# Side-chain substitutions in a minibinder against shikimate kinase

The target is shikimate kinase from Microbacteriaceae.

Target sequence: MAIPLAVFIGPPASGKSKVAKRVAAELNVPRLDTDKLVVAQYGPISDIFDQQGEAVFRGYERDAVKNALQEEAIVSLGGGAVLNTDTQNELRRVPVVLLTVSEEAVAERIADPKRPLLRDGISAWKQLVSERMPIYQALAWLTLDTSTGDLEAVAHRVTDWIRSGYPRESSL

Starting binder sequence: MSKEKKKEFLRQIEPVLFDAFAEAKNPSQRDVLEYALDRIEDLIESDPDESIEEIYEEFLRIAERLGMDDLIEEIEEIYRSFQ

Here is the predicted structure of the unmutated complex.
């Protein structure tokens, strides 16, 4: 069984999807997104929540993660997937990239002059990030920040890190 | 519907989901909204085959599951502007 070349974790709006897609293209390997894998196997996630509930979705998500971690691919995880203890144990054995993003950068990316952003939504997002950061930091081999918005540069940095044999470094 | 209109629709939905995130009253609602935020980010980046109507119905169903009347109204208003 193969293992992934890298697994992306991080909060919503961190750019996981775009960075993972770019890295996979640069390495000429598949990109697997665990939410997309759930949809492909079990159907639309809104139907799963409506008909079967969140606990069933989390079971399907766990199954999708387990299968993705056996593939030679770039894998991106849905935000809550890291909360599963079996998933955390498996992630300790593979190269994990954490993408972080500042509250200010998120606000700028989603700004809409027609719909002024409410601070409460960004503050709630910040609280979710704070609660998960210990888990993220315990798993990550590499941490990169996407606040500048230059996701191409972040993707190139990850590609170089993989091609260099995963040197131990930190952007802290 | 053009790829550009589809992305514009998604970008208008995304801030509304962030606002709803602040109104989540329990961990289950928060988890559903987090999935919705991850889903919309991926849709923006993946050039989806789904029509605007299919995307609208997906997020409307999520909002209805959450029981968030303000979110439902915002999604419906945005969709009407793309009709």

All structures and binding effects described here are inferred by computation, not observed in experiments.

1. The first round combines F18Y and D38N, and predicted binding moves upward. Binder Y18 keeps the phenylalanine's contacts with target V106, I110 and W125, while exchanging I122 for G121. Binder N38 rests against target P12, giving up the aspartate's salt bridge to K16 and hydrogen bond to the G79 backbone, but also its like-charge proximity to target D35. Relief of that repulsion may help, although neither substitution can be credited alone. Both enter the parent sequence.

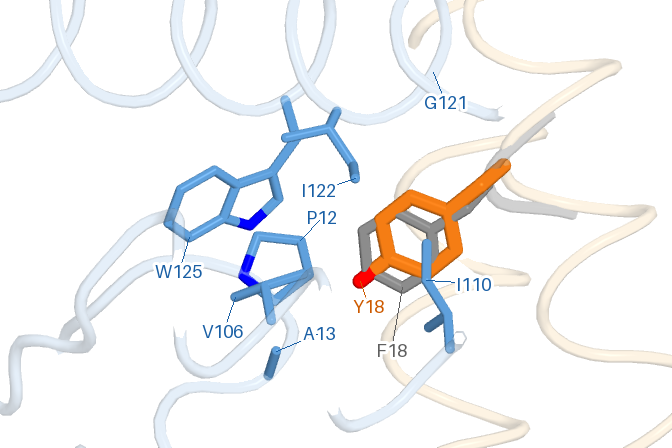
F18Y is shown with the old side chain in gray, the new one in orange, and target residues, including V106, I110, G121 and W125, in blue. The close-ups each come from a single predicted structure, whose polar contacts are dashed; only those that persist from model to model count as bonds in the text.

2. Per the model, P15A with D42A probably lowers affinity by a large margin. Binder P15 lies against target R115 and L118, whereas alanine only grazes I110. Binder D42 forms a hydrogen bond to target S17 and a salt bridge to K36, and its replacement finds no lasting partner. Lost packing, lost polar contacts or both could be responsible. The parent sequence is unchanged.

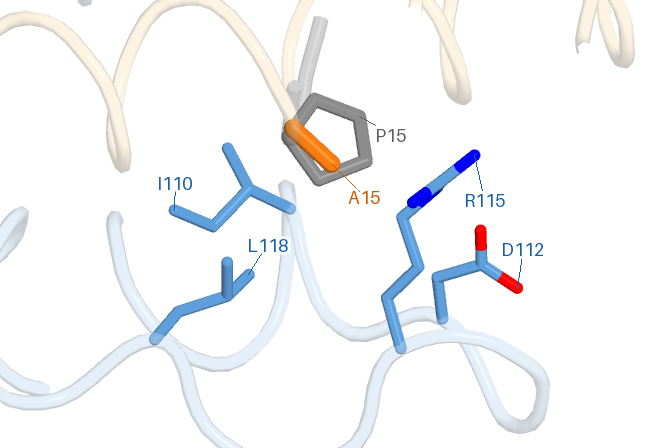
P15A is shown with target I110, D112, R115 and L118.

3. With E41V present, the binder's hold is predicted to loosen. Binder E41 hydrogen-bonds to the target backbone at A13 and G15, in a glycine-rich loop of the kind that cradles phosphate. Valine has no side-chain acceptor and merely brushes target A13 and R109. The decline plausibly reflects loop amides left without their partner, and E41 stays.

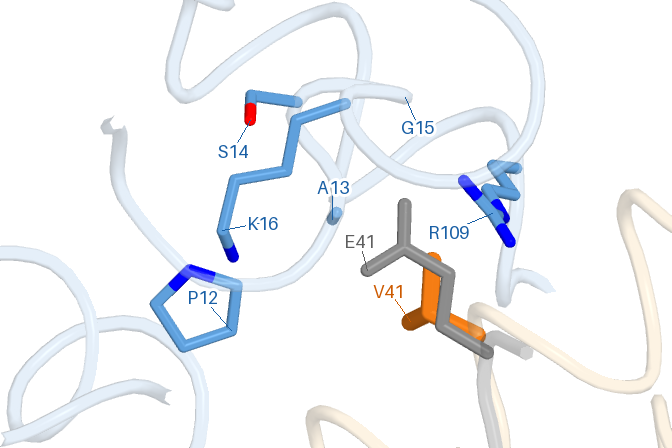
E41V is shown with target P12 through K16 and R109.

4. For E41D, the predicted direction of binding is essentially level. The shorter acid retains the hydrogen bond to the target's A13 backbone, loses the one to G15, and forms a salt bridge with target R109. The new ion pair may compensate for the reduced reach into the loop. With no clear gain, the parent sequence keeps glutamate.

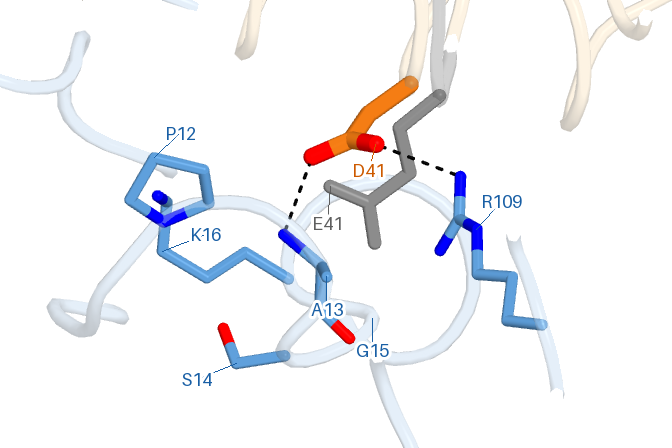
E41D is shown with target A13, S14, G15 and R109.

5. E41Q together with E58D probably lowers affinity, according to the model. Binder Q41 still hydrogen-bonds to the target's A13 backbone and touches R109, but it loses the G15 bond and cannot form a salt bridge. Binder E58 only skims target S46, and D58 has no steady contact. Taken with valine and aspartate, this suggests that position 41 benefits from negative charge, though a contribution from E58D cannot be excluded. Neither substitution is kept.

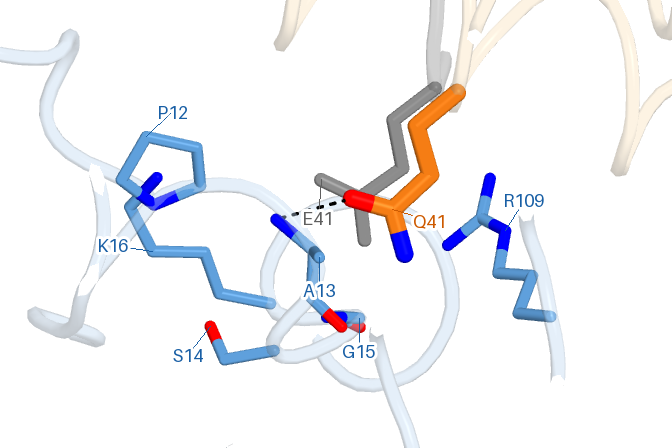
E41Q is shown with target A13, G15, K16 and R109.

6. With E14Q in place, the modelled hold stays about the same. Binder Q14 preserves the glutamate's contact with target I110 but gives up its salt bridge to R109, and the bridge from binder E45 to that arginine also disappears. These ion pairs seem to contribute little net stability, as is common where water competes for charged groups. The parent sequence retains E14.

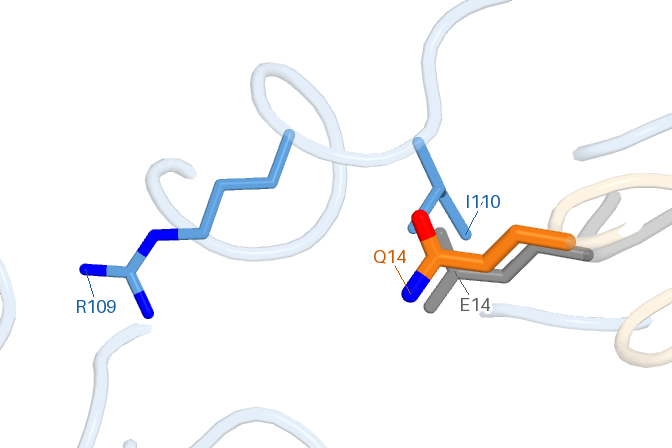
E14Q is shown with target R109 and I110.

7. L37Y sends predicted binding sharply downward. Binder L37 sits against target P12, while the tyrosine lies against A13 and I110 instead. Other contacts rearrange: binder P15 leaves target L118, and binder E34 shifts from target L128 to P12. A large, rigid ring may fit poorly beside the loop and displace its neighbours. Leucine remains.

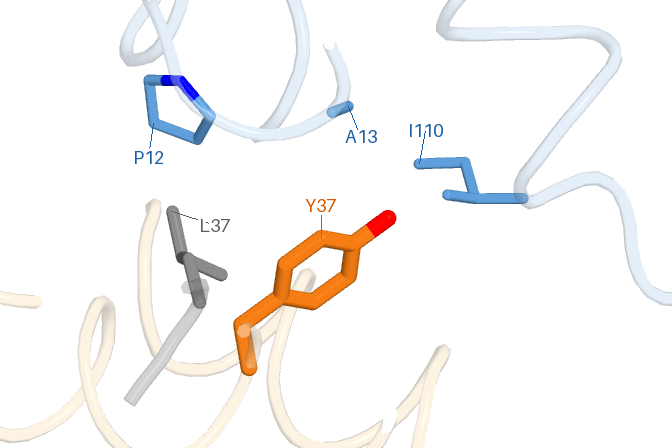
L37Y is shown with target P12, A13 and I110.

8. The model indicates that D31N probably boosts affinity. Binder D31 forms a salt bridge with target R58, but the acidic target residue E54 is also nearby. Asparagine, which can both donate and accept hydrogen bonds, engages E54 and R58 together and nestles against target F49. A neutral amide appears to suit this mixed-charge patch better than a carboxylate. D31N joins the parent sequence.

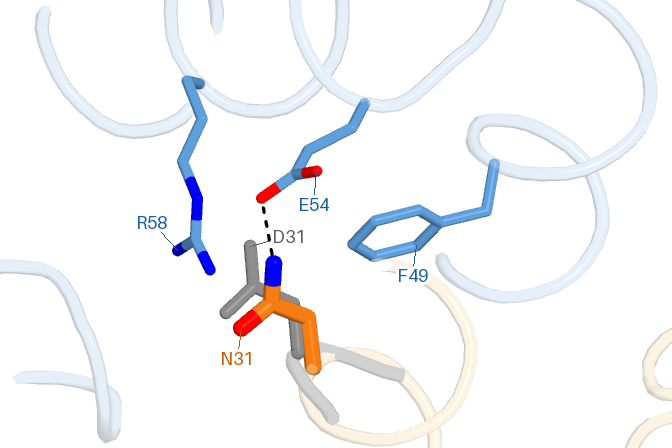
D31N is shown with target F49, E54 and R58.

9. Provided P15I is present, the binder's grip is expected to hold roughly steady. In the current parent sequence, binder P15 contacts target I110, and isoleucine extends that contact to D112, R115 and L117. However, binder L37 loses target P12, and binder E74 loses its salt bridge to target R115. Gains and losses may cancel, and the substitution is not adopted.

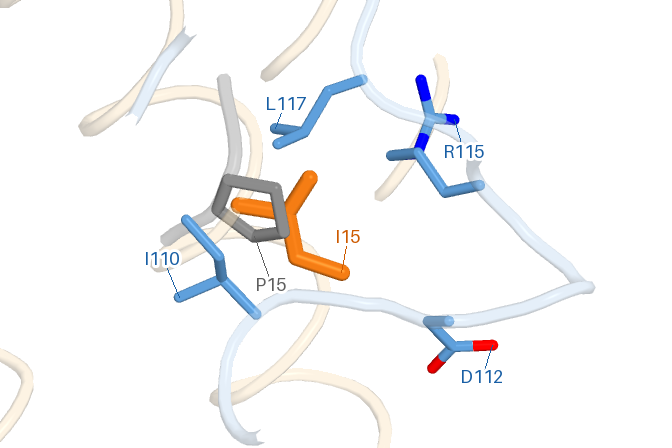
P15I is shown with target I110, D112, R115 and L117.

10. For E34R combined with L37F, predicted binding runs steeply downward. The model cannot place this variant on the target with confidence, so its contacts are unknown. In the parent sequence, binder E34 touches target G79 and L128 and pairs with R132, while binder L37 meets target P12. Arginine would bring like charge toward R132, and phenylalanine could repeat the difficulty of tyrosine, but these explanations are conjectural and cannot be separated. Both substitutions are discarded.

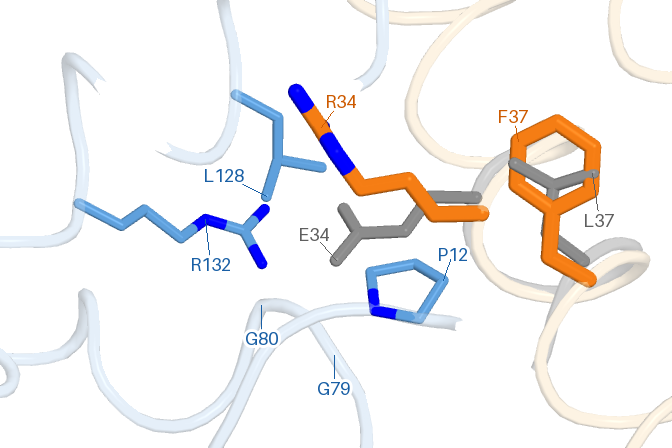
E34R and L37F are shown with target P12, G79, L128 and R132, with the variant laid onto the parent sequence's pose.

11. By the model's account, E34P probably lowers affinity greatly. Binder P34 keeps contact with target L128 but loses G79 and the salt bridge to R132. Binder E41 also loses a hydrogen bond to the target's S14 backbone. Proline lacks a backbone amide hydrogen and may distort the binder's second helix, so the penalty need not come from the missing charge alone. E34 is retained.

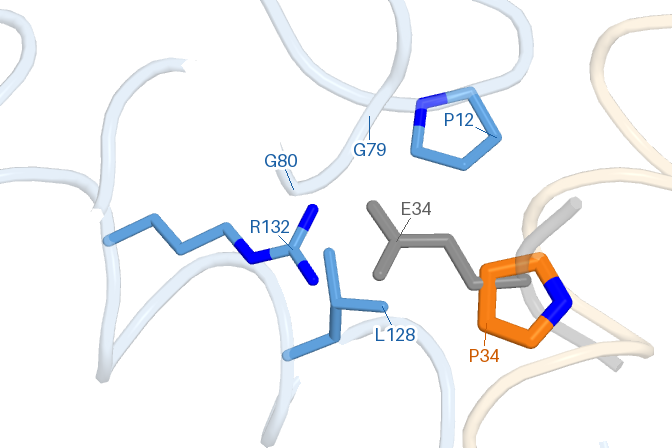
E34P is shown with target G79, G80, L128 and R132.

12. With R61H present, the predicted hold tightens. Binder R61, in the third helix, forms a salt bridge with target D47. Histidine replaces this with a hydrogen bond and close packing against the same aspartate, and binder V32 gains contact with target S46. The compact ring may let the surfaces sit more snugly than a long, flexible arginine allows. R61H is carried into the parent sequence.

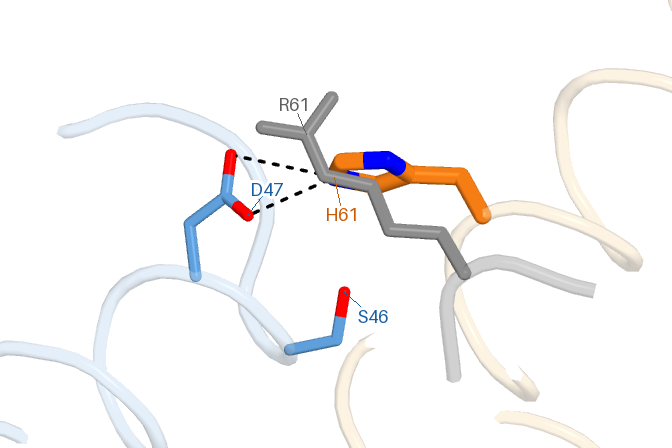
R61H is shown with target S46 and D47.

13. P15I, now tested alongside H61, shows no clear direction in predicted binding. Binder I15 again adds target D112, R115 and L117 to the proline's contact with I110. Binder Q12 gains hydrogen bonds to target D112 and R115, but binder E8 approaches the like-charged D112, and binder E14 leaves target I110. Once more, a broader contact surface brings no evident advantage, and proline stays.

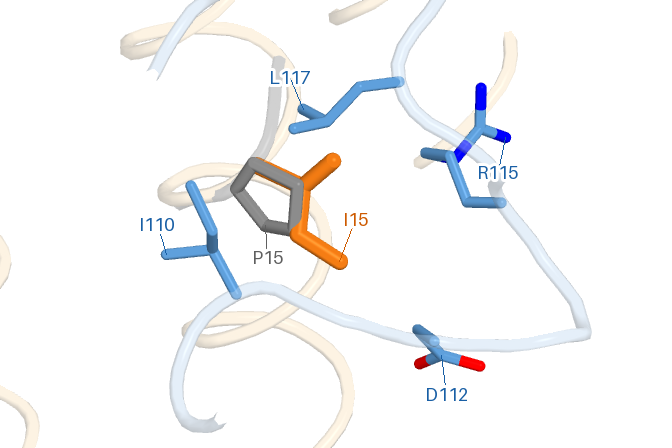
P15I is shown in the updated parent sequence with target I110, D112, R115 and L117.

14. Per the model, S28P probably does little to alter affinity. Serine and proline at binder position 28 both make only glancing contact with target F49. This position is peripheral and lies near the start of the second helix, where proline is generally easier to accommodate than farther along, at position 34. The parent sequence keeps serine.

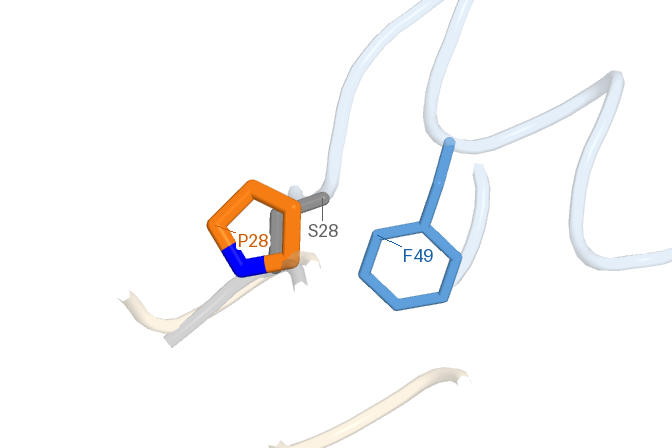
S28P is shown with target F49.

15. Given A22L, the binder's hold is expected to loosen greatly. Binder A22 lightly touches target D120, G121, S123 and A124, whereas leucine presses against G121. Along the same helix, binder E14 loses target R109 and binder P15 loses target I110. The larger side chain may act as a wedge that shifts the first helix away from its partners. Alanine is retained.

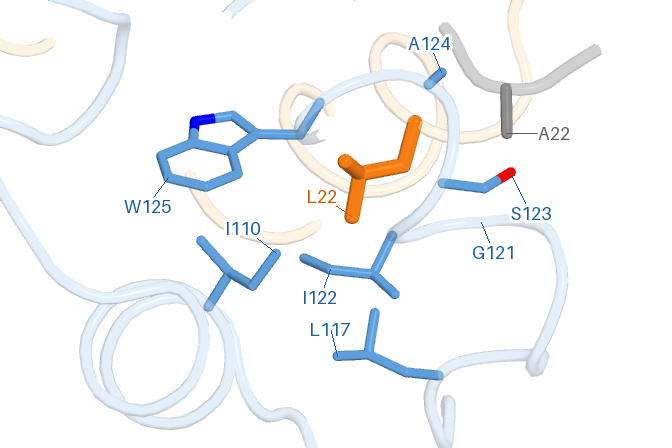
A22L is shown with target I110, G121, S123, A124 and W125.

The best design overall is the parent sequence established in round 12. It carries F18Y, D31N, D38N and R61H, is predicted to bind far better than the starting design, and has a confidently modelled interface.

Final binder sequence: MSKEKKKEFLRQIEPVLYDAFAEAKNPSQRNVLEYALNRIEDLIESDPDESIEEIYEEFLHIAERLGMDDLIEEIEEIYRSFQ

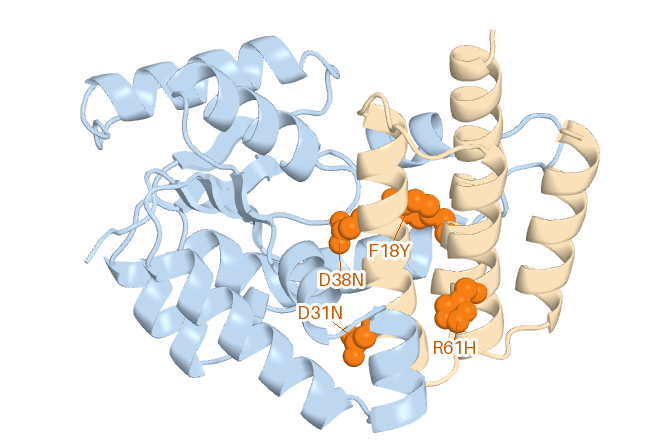
The whole final complex is shown with the target in pale blue, the binder in pale orange, and side chains that differ from the start as orange spheres.

Along the binder's first helix, the predictions favor aromatic packing with little room for added bulk beside it. Binder Y18 covers target V106, I110 and W125, and binder F21, which is never varied, covers target A124, W125 and L128. Position 22 does better with alanine than leucine. Positions 14 and 15 are more permissive, accepting glutamine and isoleucine respectively.

Along the second helix, the predictions favor an acid at binder position 41 for the target's loop backbone, glutamate at 34 for target R132, and leucine at 37 against target P12. A neutral amide is preferred at 31, where it meets both target E54 and R58. In the third helix, histidine at 61 is favored over arginine opposite target D47. Binder Y18 and N38 are supported only as a pair, and the case for keeping binder D42 against target S17 and K36 also rests on a paired substitution.

The predictions argue against bulk at binder position 22, an aromatic ring at 37, proline at 34 and removal of the charge at 41. They favor side chains that match the local space and hydrogen-bonding partners, since extra contacts or salt bridges do not reliably improve modelled binding to this target.